The target is 2-C-methyl-D-erythritol 2,4-cyclodiphosphate synthase from Phycisphaerae bacterium.

Target sequence: MNYRIGHGFDRHRLEPGDGVVLGGVLIACGKQTVAHSDGDVLLHAVTDAIYSSIGDGDIGTHFPNTDEANKDKASSAFLAHALERSKALGYSIVNVSVTVICDEPKIASVRDEVTASVSAMLDAPIHIQGKTTEGCQAVDAIDVHAVALLSSGQAS

Starting binder sequence: GGSSSDSGMRRRMRRRRLRRLRRRLRRRRIPFFRARLRNPDIKPSKKKLARKLIRRLKRALAADY

Predicted structure:
């Protein structure tokens, strides 16, 4: 039984808008992400945590912005690719821990729905903590840190 | 500032934009779970869950139009 740990981080600027996408869930609020894709910073961080755990680069390694085929590609497609890469190496997801840092949307009010969405995609448990910025950010943004624990599939 | 009729129109436009975005997100998740069903090693309980999630998404899309 081998274990691997990976960390992923992503952030996007926020601007006035009608909602933020987190974990595949649209959350109605007065903000939106400034993003090249659907702006799902949570899925991006989780995806990078998985790539990191298996030493397989990051989203940009696999989906460079210079390739027009990646324009507007769904964040769930990045996650699906990372999961497939980890499975090909004989790993499965044990669990994921996430911290979301933003003042809006209020993470506590949506935690259950986002948790259900992402755990279904991972086929594994995820725990989501929300933190406010505490006035420590010069630019309105949403940050996500994700840690993923993987185990080898030889535990049959 | 806006009048009550302007704020009502803005709220209706916002609801329409959010509905369109929510529909797009739902449509994008179906292929994700459908790809899981093509995995020959998928456990029966996981297969049943993926089918249930797809049905819920399709039902939501049909109801939202």
């Amino acid at each position: 039984m081998n274990y691997r740990i990976g960390h992923g981080f992503d952030r996007h600027r926020l601007e006035p808008g009608d909602g933020v996408v987190l974990g595949g869930v649209l959350i109605a609020c007065g903000k939106q992400t400034v993003a090249h894709s659907d702006g799902d910073v949570l899925l991006h961080a989780v995806t990078d945590a998985i790539y990191s755990s298996i030493g397989d680069g990051d989203i940009g390694t696999h989906f460079p912005n210079t390739d027009e085929a990646n324009k507007d590609k769904a964040s769930s497609a990045f996650l699906a690719h990372a999961l497939e890469r980890s499975k090909a190496l004989g790993y499965s997801i044990v669990n994921v821990s996430v911290t979301v840092i933003c003042d809006e949307p209020k993470i506590a009010s949506v935690r259950d729905e986002v948790t259900a969405s992402v755990s279904a995609m991972l086929d594994a448990p995820i725990h989501i903590q929300g933190k406010t910025t505490e006035g420590c950010q010069a630019v309105d943004a949403i940050d996500v840190h994700a840690v993923a624990l993987l185990s080898s599939g030889q535990a049959s | 500032g806006g009048s009550s009729s302007d704020s009502g129109m803005r709220r209706r436009m916002r609801r329409r934009r959010l509905r369109r975005l929510r529909r797009r997100l739902r449509r994008r998740r179906i292929p994700f779970f459908r790809a899981r069903l093509r995995n020959p090693d998928i456990k029966p309980s996981k297969k049943k869950l993926a089918r249930k999630l797809i049905r819920r998404l399709k039902r939501a899309l049909a109801a939202d139009y």

All structures and binding effects described here are computed, and none has been measured.

Q: In the binder's first helix, R22 rests against L26 on a target strand. What does R22Y do?

A: This design is predicted to bind much worse, and it cannot be placed reliably on the target. A rigid aromatic ring may fit poorly where arginine's flexible stem lay against the leucine. R22 stays.

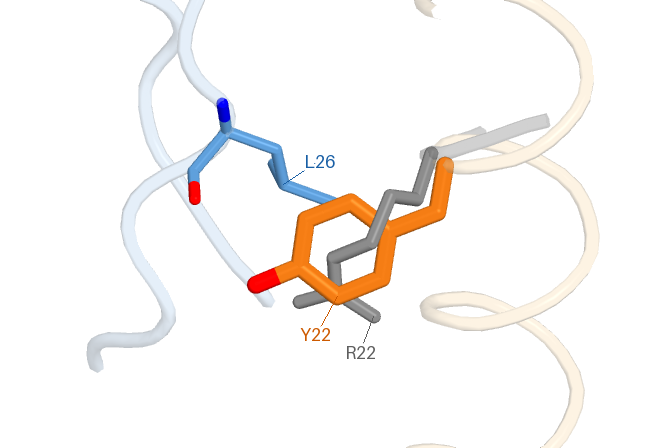
R22Y overlaid on the earlier pose near target L26, with the old side chain gray, the new one orange and target residues blue, as in all close-ups. These views use one predicted model apiece and draw its polar contacts as dashes; the text follows the consensus of the predictions, so the two can differ.

Q: Also in the first helix, R14 forms a salt bridge with target D18, and L25 lies against target V21 and L26. How does R14N/L25M fare?

A: Predicted affinity decreases, and the binding position becomes uncertain. Asparagine has no charge to pair with D18, which is a plausible cause, but the two effects cannot be separated. Neither edit is kept.

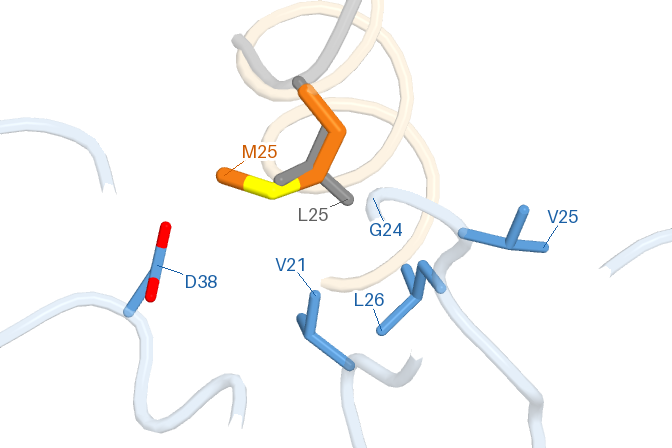
L25M with target V21, G24, V25, L26 and D38.

Q: Farther along that helix, F32 contacts target S76, L79, A80, L83 and M121, while R36 hydrogen-bonds to the backbone of target A120 and M121. What follows from F32L/R36N?

A: The pair is predicted to diminish binding greatly, leaving no trustworthy pose. Leucine may cover less of this largely nonpolar helical patch, and asparagine may be too short to reach the backbone. Both edits are dropped.

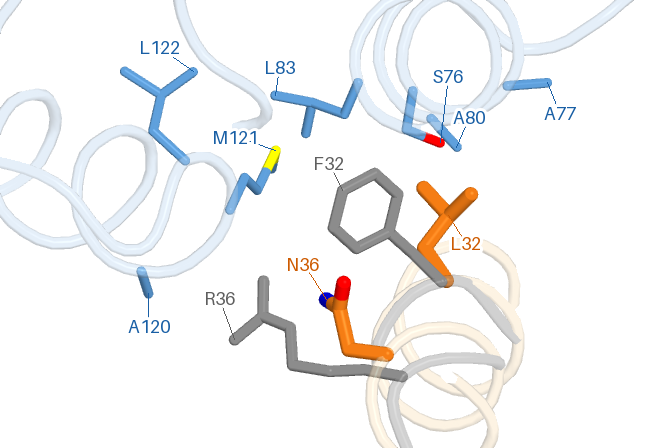
F32L/R36N overlaid on the earlier pose, with target S76, A80, L83, A120 and M121.

Q: Binder L21 touches target L26, and L25, a helical turn away, touches target V21 and L26. What is the effect of L21M/L25Q?

A: The design is predicted to bind far more tightly. M21 retains the L26 contact, and Q25 retains only V21. Binder L18 moves from target L26 to A28, and R14 gains a hydrogen bond to the backbone of target C29. The more flexible side chains may let the helix settle better, though neither edit can be credited alone. This becomes the best design so far.

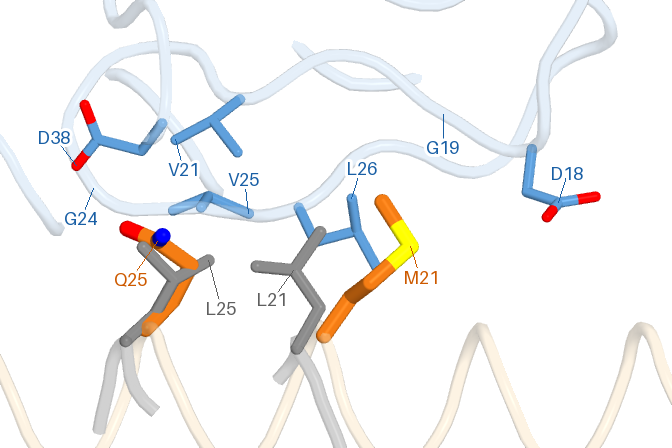
L21M/L25Q with target D18, V21, G24, L26 and D38.

Q: The binder's M21 now lies against target L26. What happens with M21Q?

A: The edit is predicted to be strongly deleterious. The binder adopts another pose, in which Q21 only grazes target H36. Glutamine is close to methionine in size but polar, so the L26 contact probably needs a hydrophobic partner. M21 is retained.

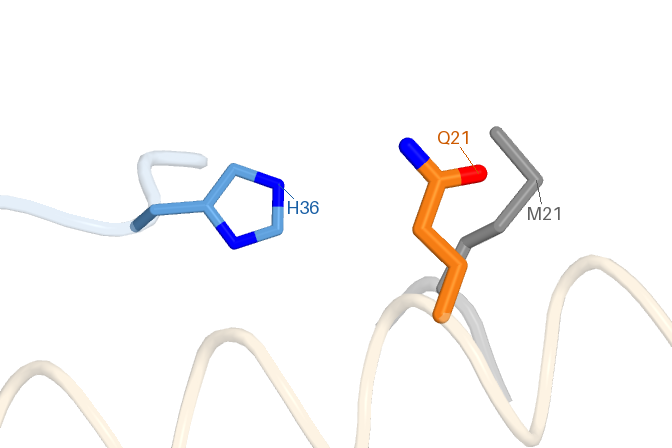
M21Q near target H36, with the earlier binder overlaid on this design's pose.

Q: Q25, in the first helix, contacts target V21. How does Q25H compare with the best design so far?

A: It is predicted to bind more weakly. H25 touches target V21 and D38, and binder R29 gains a hydrogen bond to target S117. These added contacts do not explain the decline, although a stiff ring may suit the space less well than glutamine. Q25 remains.

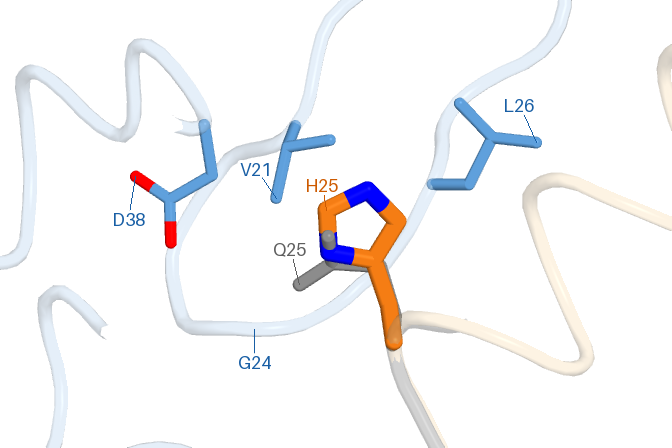
Q25H with target V21, G24, L26 and D38.

Q: R17, in the first helix, makes a salt bridge with D18 on a target loop. What does R17A change?

A: Predicted affinity decreases sharply. Alanine hardly reaches D18, and binder R14 loses its hydrogen bond to the target's C29 backbone. The salt bridge probably both attracts the loop and steadies this end of the helix. The arginine stays.

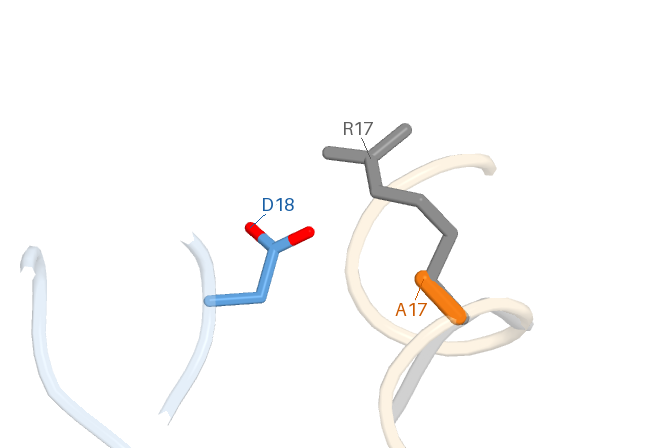
R17A with target D18.

Q: In the best design so far, first-helix R28 forms a salt bridge with target D38, hydrogen-bonds to the backbone of target D72 and K73, and touches target A74. What comes of R28E?

A: This design is predicted to bind worse. E28 still touches A74 and makes a backbone hydrogen bond to target S76, but its negative charge sits close to D38. Elsewhere, binder L18 regains target L26, and R29 trades its hydrogen bond to target G24 for one to S117. Repulsion from D38 is the likely cost, and the edit is dropped.

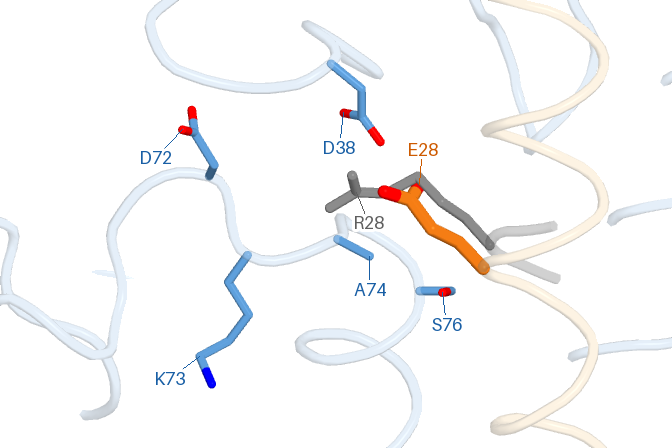
R28E with target D38, D72, K73, A74 and S76.

Q: R24 sits in the first helix and has no lasting contact with the target. What does R24D do?

A: It is predicted to diminish binding severely. The aspartate makes no lasting contact either, while binder R28 loses its hydrogen bond to target D72 and R29 gains one to target S117. Direct contacts explain little here. The reversed charge may be unfavorable near target D38, or aspartate may destabilize the helix. R24 is kept.

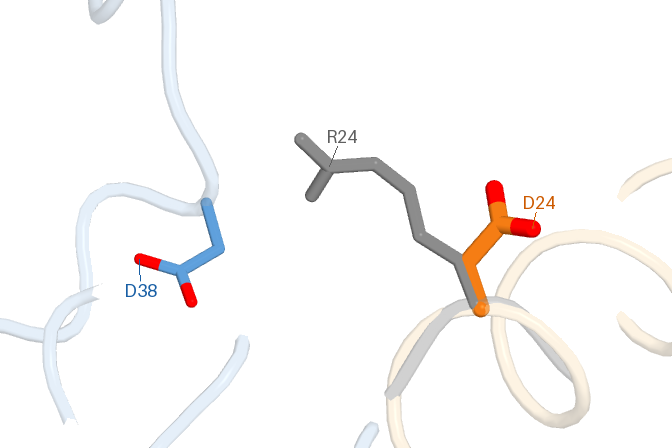
R24D with target D38.

Q: In the binder's second helix, K46 lies against D123 on a target loop and forms a salt bridge with it. How does K46T fare?

A: The edit is predicted to boost binding. T46 hydrogen-bonds to D123 and touches both it and target A120. Binder R29, F33 and I42 gain contacts with target V25, S117 and D123, respectively, while R28 and R36 lose hydrogen bonds to the target backbone at D72 and A120. The shorter side chain may allow a closer fit while still giving D123 a polar partner. K46T joins L21M/L25Q in the best design so far.

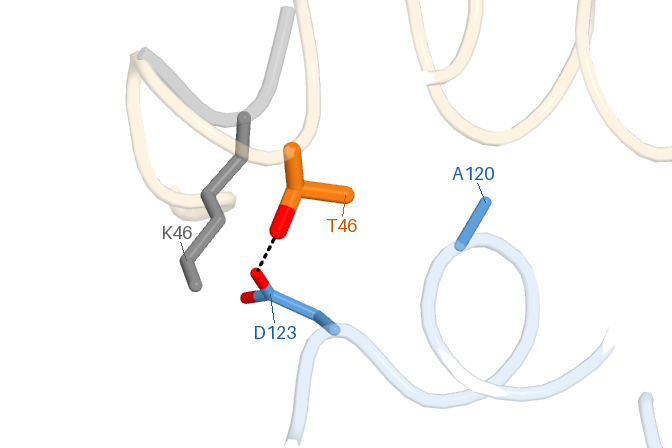
K46T with target A120 and D123, with the earlier binder overlaid on this design's pose.

Q: First-helix R29 touches target G24, V25 and M121, hydrogen-bonds to the G24 backbone and forms a salt bridge with target E113. K43, in the binder's loop, makes backbone hydrogen bonds with target D123. What is the effect of R29N/K43R?

A: Together they are predicted to be about neutral. N29 keeps only the G24 hydrogen bond, while R43 keeps a backbone bond to D123 and adds a salt bridge. Binder Q25 gains contact with G24, and L53 leaves target A116. Gains may offset losses, or R29's other contacts may matter little. Neither edit is carried forward.

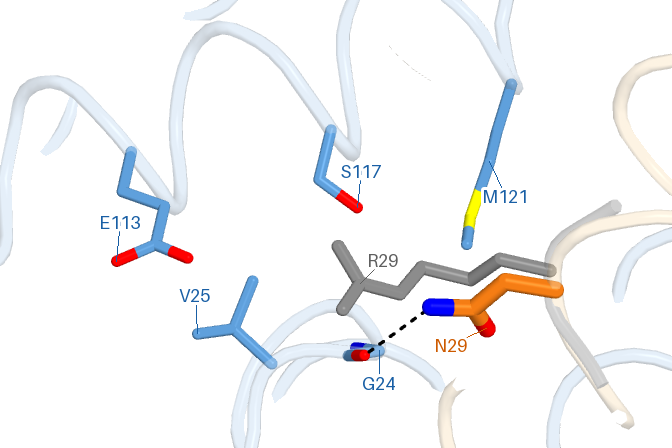
R29N with target G24, V25, E113, S117 and M121.

Q: Binder R14 pairs with target D18 and hydrogen-bonds to the target's C29 backbone. In the second helix, L53 touches target A116. What happens with R14Y/L53F?

A: Much weaker binding is predicted. Y14 touches D18 but makes neither polar interaction, and F53 spreads across target A116, S117 and A120. Binder L18 loses D18, and R29 loses its G24 hydrogen bond and V25 contact. As with R14N, the missing charge is a suspect, but the larger ring at 53 could also displace the binder. Both edits are discarded.

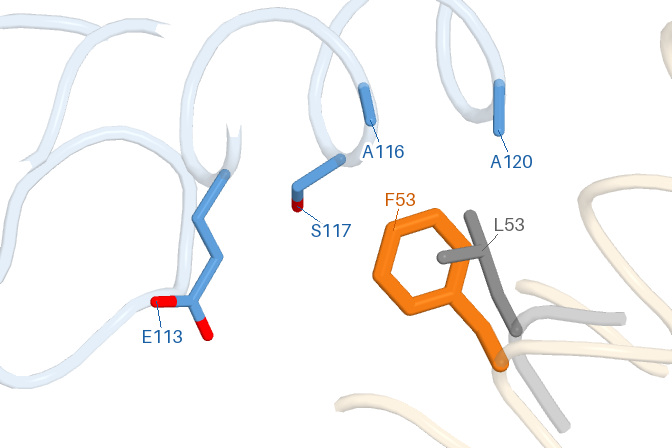
L53F with target E113, A116, S117 and A120.

Q: In the first helix, L18 rests on target D18 and A28, and R36 hydrogen-bonds to the backbone of target M121. What follows from L18R/R36Y?

A: The pair is predicted to be highly deleterious. In a changed pose, R18 has no stable partner, and Y36 touches target L26 and hydrogen-bonds to the target's G24 backbone. Losing either the nonpolar contact at 18 or the M121 bond could unseat the helix. Neither edit is kept.

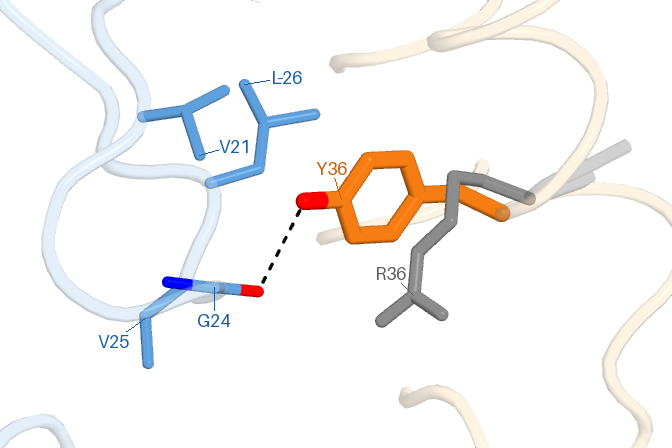
R36Y with target V21, G24, V25 and L26, with the earlier binder overlaid on this design's pose.

Q: Binder F32 covers target S76, L79, A80 and M121, a helical turn from R36 and its bond to the M121 backbone. How does F32T/R36Y fare?

A: Predicted affinity decreases steeply, and no dependable pose emerges. Small, polar threonine probably leaves the patch poorly covered, and tyrosine may be unable to reproduce arginine's hydrogen bond. Neither position has been edited alone, so their shares are unknown. F32 and R36 stay.

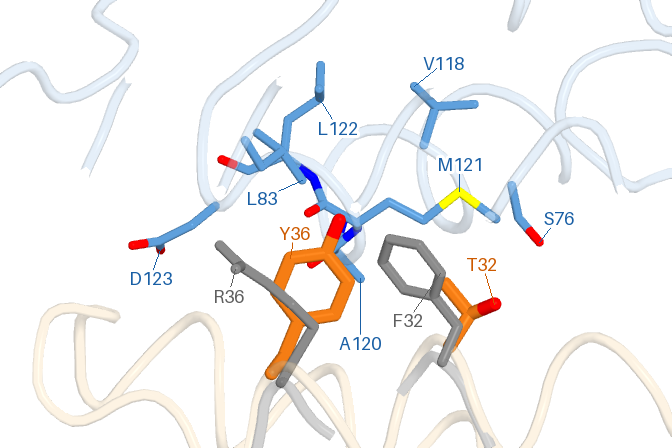
F32T/R36Y overlaid on the earlier pose, with target S76, L83, A120, M121 and D123.

Q: Binder R28 now pairs with target D38 and touches target A74, while loop residue K43 makes backbone hydrogen bonds with target D123. What does R28Q/K43R do?

A: Predicted affinity is essentially unchanged. Q28 only brushes D38 and A74, and binder R29 loses target V25. R43 lies against D123, retains the backbone bonds and adds one to the backbone of target I93. Unless R43 compensates, this suggests that R28E suffered more from its negative charge than from losing the salt bridge. The best design so far stands.

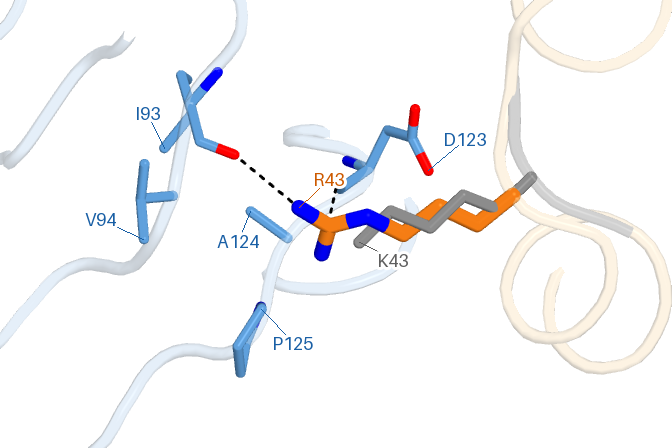
K43R with target I93, V94, D123, A124 and P125.

Q: S7 in the first helix and R56 in the second make no persistent contact with the target. What comes of S7A/R56E?

A: The design is predicted to bind about equally well. Neither new residue engages the target, so these positions probably tolerate change because they lie outside the interface. The edits are not adopted.

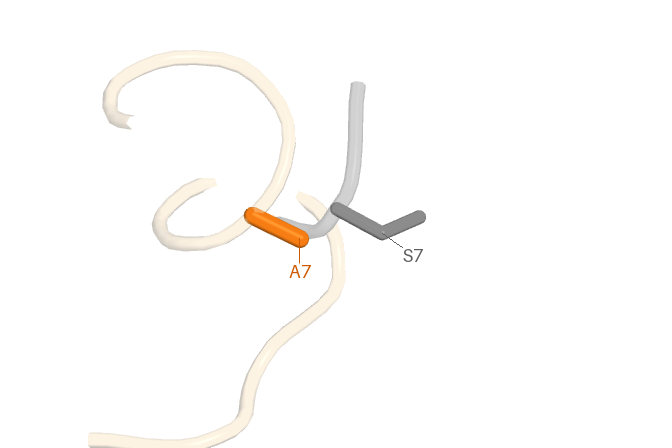
S7A, with no target residue near enough to be drawn.

Q: Loop residue K43 makes backbone hydrogen bonds with target D123. What is the effect of K43R alone?

A: It is predicted to be neutral. R43 still bonds to D123 through its own backbone, an interaction that needs no particular side chain. This makes it less likely that K43R hid a large cost from R29N or R28Q. K43 stays.

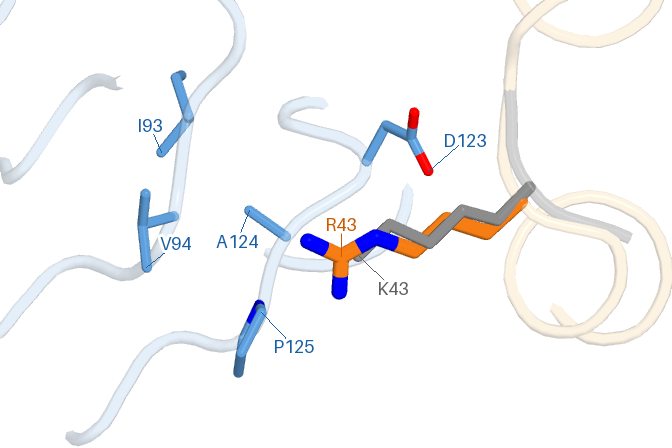
K43R with target I93, V94, D123, A124 and P125.

The best design overall carries L21M/L25Q/K46T. It has a confidently modelled interface and is predicted to bind far better than the starting binder.

Final binder sequence: GGSSSDSGMRRRMRRRRLRRMRRRQRRRRIPFFRARLRNPDIKPSTKKLARKLIRRLKRALAADY

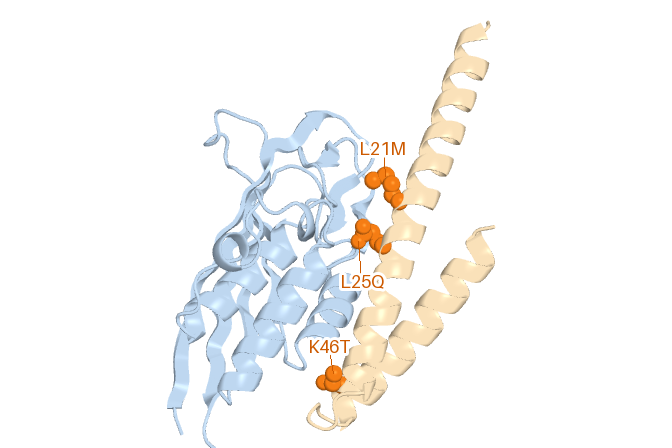
The final complex, with the target pale blue, the binder pale orange and side chains that differ from the start as orange spheres.

Against this target, the predictions favor a first helix with positive charge facing target D18, from R17 and probably R14. Along the target's V21, L26 and A28, they favor hydrophobic side chains at binder 18 and 21, R22's flexible stem, and glutamine over histidine at 25. F32 on the helical patch and R36 at the target's M121 backbone appear worth preserving, although the evidence for them, as for R14 and L18, comes from paired edits. In the second helix, a short, hydrogen-bonding threonine at 46 is favored over lysine beside target A120 and D123.

Binder positions 7, 29, 43 and 56 appear tolerant of the edits tried, and 28 accepts glutamine. The predictions argue against acidic residues at 24 or 28 near target D38, polar glutamine at 21, tyrosine at 22 and alanine at 17.